Engineer: The target is a bacterial tetratricopeptide repeat protein: MLEDSTARQPLSNKEKRDLDVEIGFLEGLTKRDPQYVEALQLLGDNYTKRDRFHDGLTVDEHLSRLLPEDSMVYYNLACSYSLTDRIDESITALIKAVHLGYDDSQWMDTDPDLNNVRTDPRYQRIRRQLEVKFSSH

The starting nanobody, numbered sequentially along its chain, is: EVQLVESGGRLVRTGGSLRLSCAASGSTSSINAYGWFRQAPGKEREVVALIIVRGGSTWHADFVKGRFTISRDNAKNTVYLQMNSLKPEDTAVYYCAALDRVSRRIYWGQGTQVTVSS

Predicted complex (target, then binder):
Amino acid sequence: MLEDSTARQPLSNKEKRDLDVEIGFLEGLTKRDPQYVEALQLLGDNYTKRDRFHDGLTVDEHLSRLLPEDSMVYYNLACSYSLTDRIDESITALIKAVHLGYDDSQWMDTDPDLNNVRTDPRYQRIRRQLEVKFSSH
Amino acid sequence: EVQLVESGGRLVRTGGSLRLSCAASGSTSSINAYGWFRQAPGKEREVVALIIVRGGSTWHADFVKGRFTISRDNAKNTVYLQMNSLKPEDTAVYYCAALDRVSRRIYWGQGTQVTVSS
């Protein structure tokens, strides 16, 4: 039996309540200022921590429109597509993240948010592209 | 680092008024937003009012609209909550919060107690 070393850890009731307070604050701010990138980034992170993956995806899609040249934005978008089982979109976003300069292959291989996409054959092609682009330099 | 220190909480009668202050210190130049929250005994912490530093846009929860007003003094790095027409259900610890753009953290004060007696 293979152990899943990248499984997500469950939240305590206290952690859920604390996250919900912070989400409320960030939802209020981003509703009043939909271009508030820093608040959107925290909101997306907190949605994902709270297992609200579809809400996290909505935020990451919005961020990709605000920051269309930001490699980390597309990496996070790939994670949100993976968490919502949208594998084709995850692969496309991950390709774009690598094209824009994402280079942390070790985290990419271990990030639990990419578990669903890591089994797709196209993931190995992306990994080879990343190794060629950033190897030894 | 940002430190927030709330003050002004005390015992007041129903119908009374009170002004809370939140003094921000430390690396405050990158704070983009402030909020007031409250937590009554046995209840969850809830948002009362928000202010975005750039532009000064504010929001108030429906349960305090017309009675509470958030404001900010730019020169003093201080955020206020003017509380009018106080009711016993406004009894709570009131917390100030700040969103720092650079660290991407929400900083919290330790709270100030407001008690509204009948």
């Amino acid at each position: 039996m293979l152990e899943d070393s990248t499984a997500r850890q469950p939240l305590s009731n206290k952690e859920k309540r604390d996250l919900d307070v912070e989400i409320g604050f960030l939802e209020g701010l981003t509703k009043r200022d939909p271009q508030y990138v820093e608040a959107l980034q925290l909101l997306g992170d907190n949605y994902t921590k709270r297992d609200r993956f579809h809400d996290g995806l909505t935020v990451d899609e919005h961020l990709s429109r605000l920051l269309p040249e930001d490699s980390m934005v597309y990496y996070n978008l790939a994670c949100s597509y993976s968490l919502t089982d949208r594998i084709d979109e995850s692969i496309t976003a991950l390709i774009k993240a690598v094209h824009l300069g994402y280079d942390d292959s070790q985290w990419m291989d271990t990030d639990p948010d990419l578990n669903n996409v890591r089994t797709d054959p196209r993931y190995q092609r992306i990994r080879r592209q990343l190794e060629v682009k950033f190897s030894s330099h | 680092e940002v430190q927030l220190v709330e003050s002004g909480g005390r015992l007041v009668r129903t119908g009374g008024s009170l002004r809370l202050s939140c003094a921000a210190s430390g690396s405050t130049s990158s704070i983009n937003a402030y909020g007031w929250f409250r937590q009554a005994p046995g209840k969850e912490r809830e948002v009362v009012a928000l202010i975005i530093v750039r532009g000064g846009s504010t929001w108030h929860a429906d349960f305090v609209k017309g009675r509470f007003t958030i404001s900010r003094d730019n020169a003093k790095n201080t955020v206020y909550l003017q509380m009018n027409s106080l009711k016993p259900e406004d009894t709570a610890v009131y917390y100030c919060a700040a969103l720092d753009r650079v660290s991407r953290r929400i900083y919290w004060g330790q709270g100030t107690q407001v008690t509204v007696s009948s």

Analyst: All structures and binding outcomes here are computational estimates, and none has been measured.

Engineer: What does R54G/R101S do to the nanobody?

Analyst: This mutant is predicted to bind better, so both swaps are kept. Position 54 in CDR2 makes no lasting target contact as arginine or glycine, and position 101 in CDR3 rests against the target's E38 either way. Elsewhere, the binder's A97 gains contact with target F25 and R104 with Q41, while L99 loses L26. These shifts don't show which swap helps.

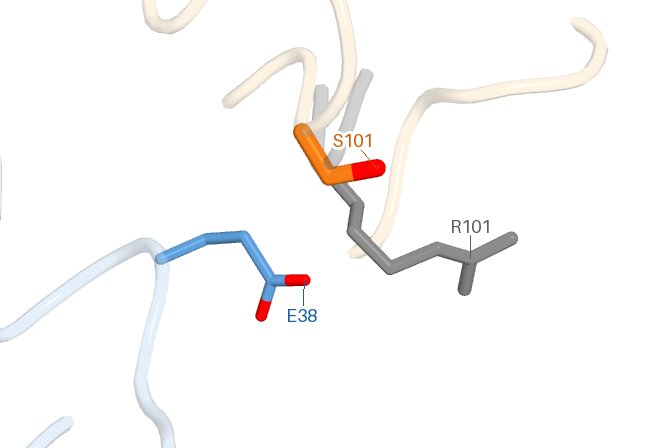
R101S is shown beside target E38, with the old side chain in gray, the new one in orange and the target in blue. Dashes in these pictures mark polar contacts in a single prediction; the text follows the consensus of the predictions, so the two can differ.

Engineer: How about adding Y34D/L99I?

Analyst: Predicted binding is worse, and both are dropped. In CDR3, leucine 99 lies against the target's F25, Y36 and A39, whereas isoleucine meets F25 and L29. Position 34 in CDR1 only grazes F25 before and after. Isoleucine's earlier branch may fit less well, or aspartate may be unwelcome beside a nonpolar ring.

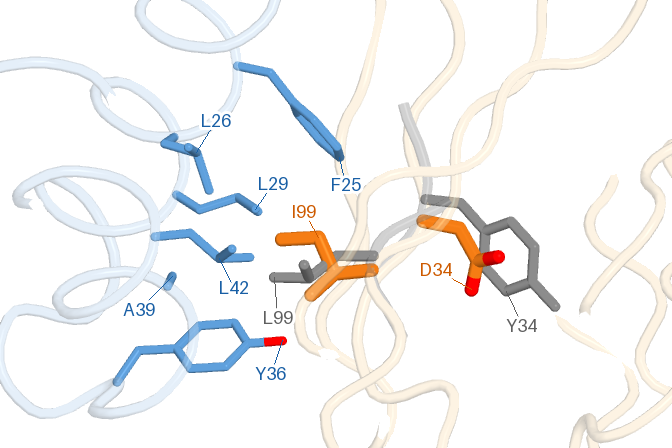
L99I and Y34D appear with target F25, L26, L29, Y36, A39 and L42.

Engineer: And R104L, in CDR3?

Analyst: It is predicted to bind about as well as the best design so far, so arginine stays. Arginine touches and hydrogen-bonds to the target's Q41, while leucine leans on E38 instead. The bond to Q41 seems dispensable, or the new contact makes up for it.

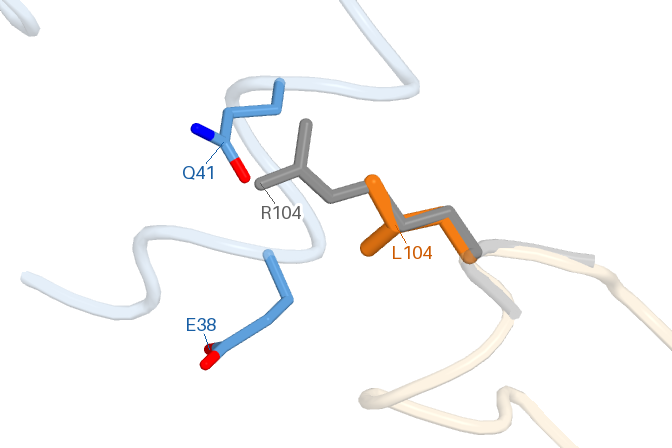
R104L is drawn with target E38 and Q41.

Engineer: What happens with A98L/I106Y?

Analyst: That mutant is predicted to bind far worse and is discarded. Both positions are in CDR3: A98 only brushes the target's F25, but I106 nestles among E22, F25, L26 and L42. The mutant has no reliable bound model, so its contacts are unknown. Both side chains grow, which makes crowding a plausible cause.

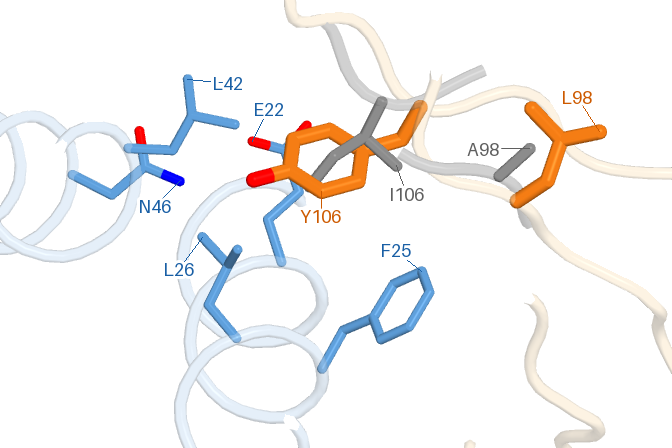
I106Y and A98L are shown with target E22, F25, L26, L42 and N46.

Engineer: What about N32S alone?

Analyst: It is predicted to bind better and becomes the best design so far. In the preceding design, this CDR1 asparagine simply rests on the target's Y36. Serine keeps that contact and adds hydrogen bonding to Y36, including through the backbone. The binder's I52 also reaches Y36, although its E44 loses target R17. The shorter side chain probably lets the loop settle against the tyrosine.

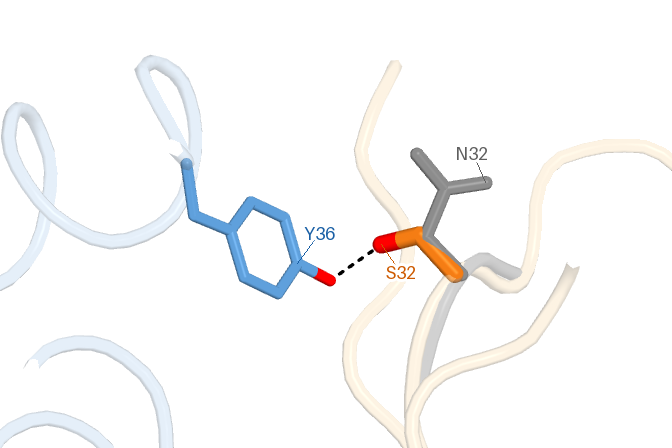
N32S is seen next to target Y36.

Engineer: Staying in CDR1, how does S30G/S32D fare?

Analyst: The prediction is worse binding, so both serines remain. Aspartate 32 still touches the target's Y36 but loses serine's hydrogen bonds. Position 30 has no stable target contact in either form. The lost bonds are the likelier cause, though glycine could also loosen the loop.

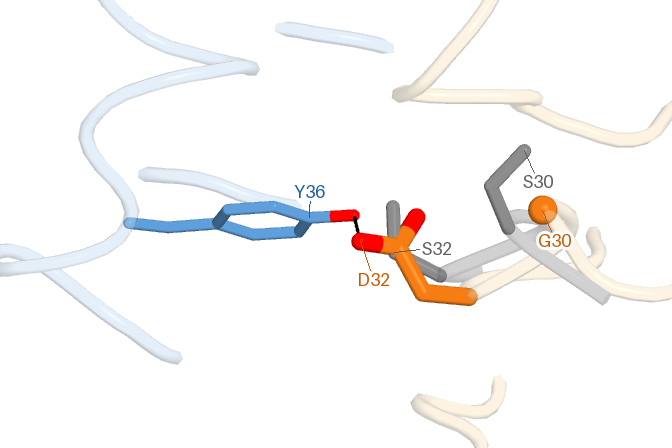
S32D and S30G are drawn with target Y36.

Engineer: And A33F/A97F?

Analyst: Binding is predicted to be much worse, and neither swap is kept. A33 in CDR1 sits against the target's L29 and Y36, and A97 in CDR3 against F25. The mutant cannot be placed on the target with confidence. Where methyl groups already reach the surface, there may be too little room for both rings.

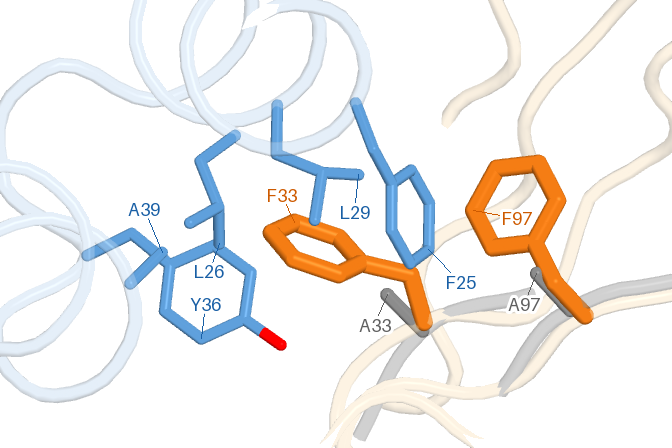
A33F/A97F is laid onto the earlier design's pose, with target F25, L26, L29, Y36 and A39.

Engineer: What comes of S101R/R104K?

Analyst: It is predicted to bind worse and is set aside. In the best design so far, R104 touches the target's Q41, hydrogen-bonds to its backbone and forms a salt bridge with D45. Lysine retains only a hydrogen bond to Q41. Position 101 contacts target E38 either way, and the binder's A33 loses Y36. The cost could lie in those lost contacts or in restoring arginine at 101.

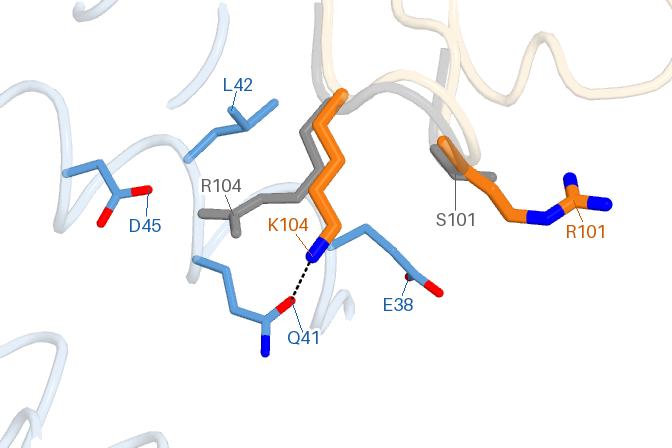
R104K and S101R appear with target E38, Q41, L42 and D45.

Engineer: How does V53L/R104L compare?

Analyst: This pair is predicted to bind better, and both carry forward. Leucine 104 trades arginine's contacts with target Q41 and D45 for packing against E38. Position 53 in CDR2 has no persistent contact before or after, but its neighbour I52 gains target L29. Since R104L alone made little difference earlier, V53L may help by adjusting CDR2, though it is never isolated and the background has changed.

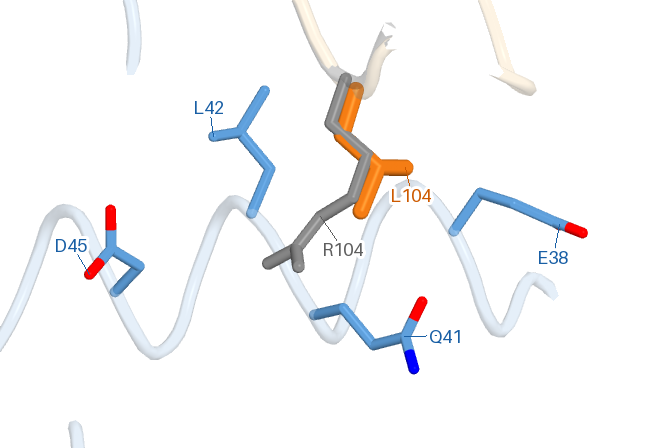
R104L is shown with target E38, Q41, L42 and D45.

Engineer: What about S32D/I52D?

Analyst: Far worse binding is predicted, so neither stays. S32 hydrogen-bonds to the target's Y36, and I52 covers L29 and Y36. No dependable bound arrangement emerges with the aspartates. Burying charges against that largely nonpolar patch is probably costly, and the target's nearby D33 may repel them.

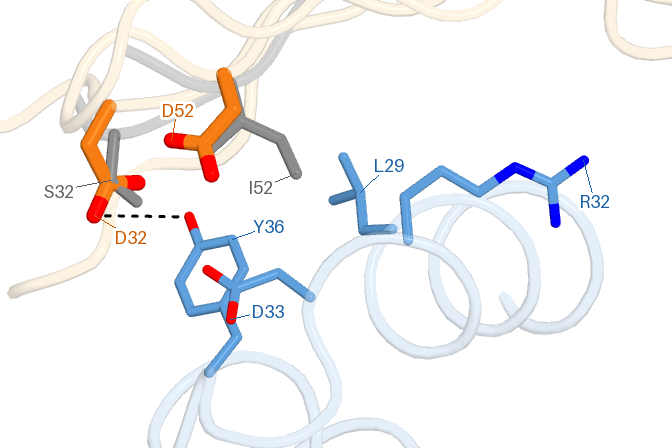
I52D and S32D are drawn with target L29, R32, D33 and Y36.

Engineer: And the charge reversal R105E?

Analyst: It is predicted to bind worse, so arginine remains. Neither residue at this CDR3 position holds a contact with the target, so the contacts don't explain the result.

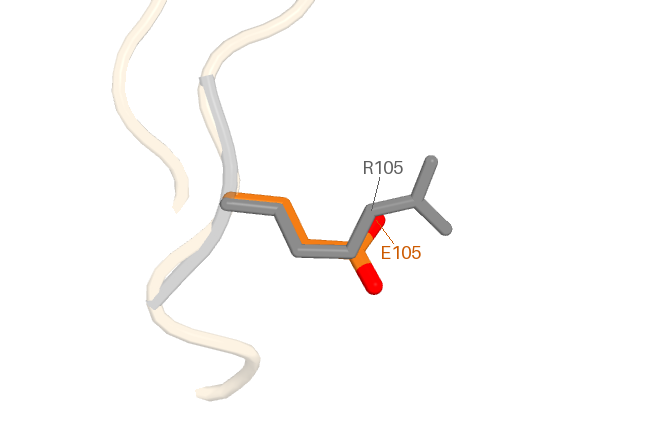
R105E is shown with no target residue close enough to draw.

Engineer: What does L50G/I106M do?

Analyst: The mutant is predicted to bind worse and is dropped. L50 in CDR2 spans the target's F25, G28 and L29, while glycine hardly reaches F25. Methionine 106 keeps target E22 and F25 but gives up L26 and L42. The binder's W59 picks up F25 and G28, yet its A97 and L99 lose F25, and W108 loses V21. Together the swaps appear to thin the hydrophobic core of the interface.

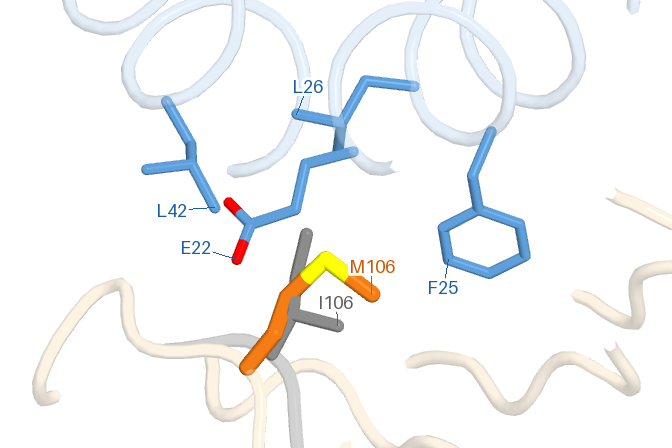
I106M appears with target E22, F25, L26 and L42.

Engineer: How about L104K?

Analyst: Predicted binding is essentially unchanged, and leucine stays. Lysine exchanges packing against the target's E38 for a hydrogen bond to Q41. This polar stretch of helix again seems to accept either a long basic side chain or leucine.

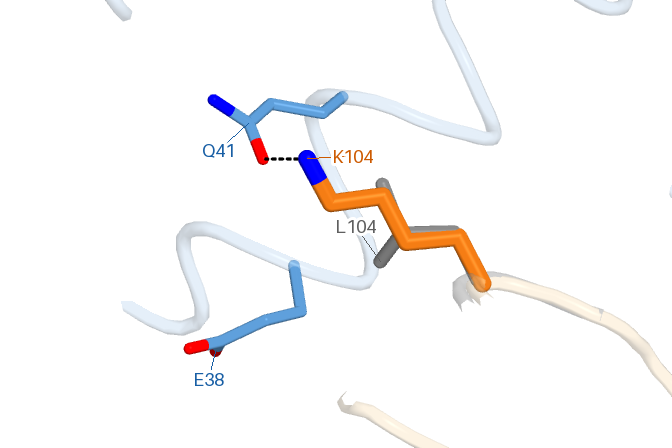
L104K is seen with target E38 and Q41.

Engineer: And S32M/L104S?

Analyst: It is predicted to bind far worse, so both are rejected. The swaps replace the serine bonded to target Y36 and the leucine resting on E38, and the modelled complex is too uncertain to read new contacts from. Methionine is bulkier than serine and lacks its hydroxyl, so I suspect position 32, but shortening 104 may contribute.

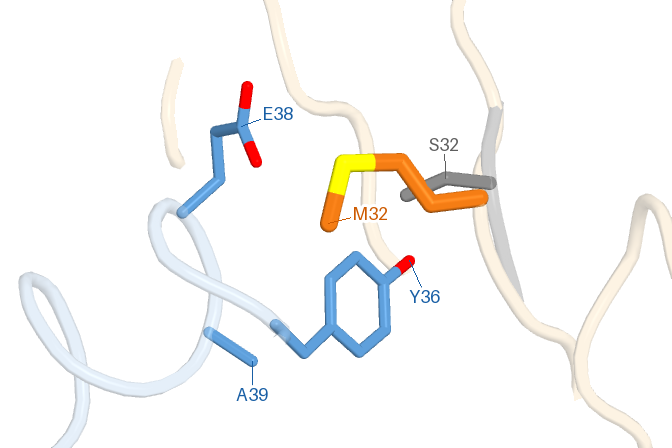
S32M is drawn with target Y36, E38 and A39.

Engineer: What happens with A33S/A97L?

Analyst: This mutant is predicted to bind better, and both swaps are kept. Serine 33 preserves alanine's contacts with target L29 and Y36 and adds a hydrogen bond to Y36. Leucine 97 stays on F25, offering a larger nonpolar surface. The binder's L99 shifts from target Y36 to L42, and its framework W108 gains contact with D18 and a hydrogen bond to E22. Modest growth seems to fit where paired phenylalanines did not, though neither swap can take sole credit.

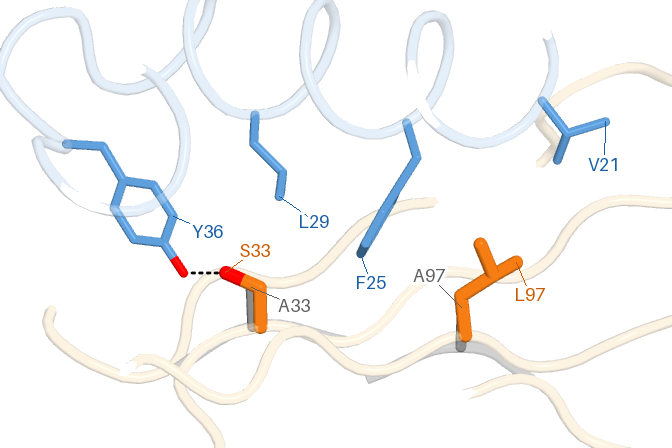
A33S and A97L are shown with target V21, F25, L29 and Y36.

Engineer: What about I52M?

Analyst: It is predicted to bind about the same, so isoleucine is retained. Methionine keeps the contacts with target L29 and Y36 and also reaches R32. Covering that patch with a nonpolar side chain seems to be enough, with no evident benefit from the extra reach.

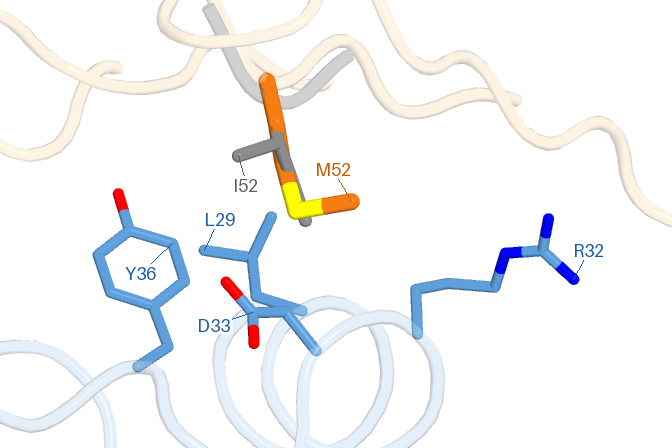
I52M appears with target L29, R32, D33 and Y36.

Engineer: Which design comes out best overall?

Analyst: The one carrying N32S/A33S/V53L/R54G/A97L/R101S/R104L, which is predicted to bind far better than the starting nanobody and has a confidently modelled interface.

Its sequence is: EVQLVESGGRLVRTGGSLRLSCAASGSTSSISSYGWFRQAPGKEREVVALIILGGGSTWHADFVKGRFTISRDNAKNTVYLQMNSLKPEDTAVYYCLALDSVSLRIYWGQGTQVTVSS

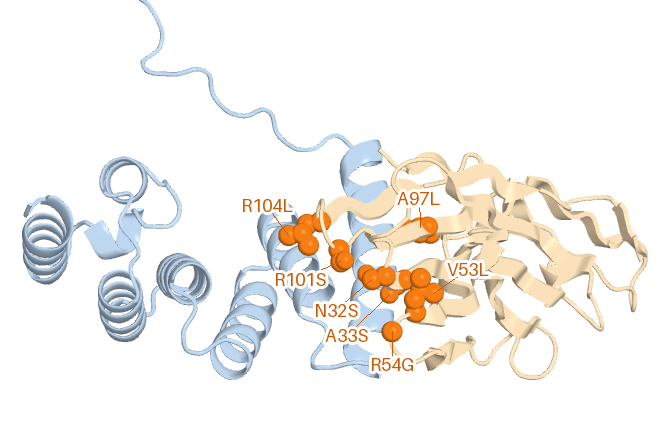
The whole final complex is shown with the target in pale blue, the binder in pale orange and the side chains that differ from the start as orange spheres.

Engineer: So what does this target want from a binder?

Analyst: The predictions favor aliphatic side chains over the helical face formed by the target's F25, L26, L29 and L42. The binder's L50, L97, L99 and I106 converge on F25, and isoleucine or methionine at 52 covers L29 and Y36. Alongside them, framework residues F37, R45 and W108 surround target V21, with R45 forming a salt bridge to D18.

At the target's loop residue Y36, they favor small hydrogen-bonding side chains, namely serines at binder positions 32 and 33. N32S is the one gain traced to a single swap. Position 104 is more permissive, with leucine, arginine and lysine comparable in single swaps, while 105 does better as arginine than glutamate for reasons the contacts don't reveal.

The predictions disfavor aspartate or methionine at 32, aspartate at 34 or 52, paired phenylalanines at 33 and 97, added bulk at 98 and 106, and thinning or reshaping the packing at 50, 99 and 106. Those warnings all come from double swaps, so they apply most firmly to the combinations tried.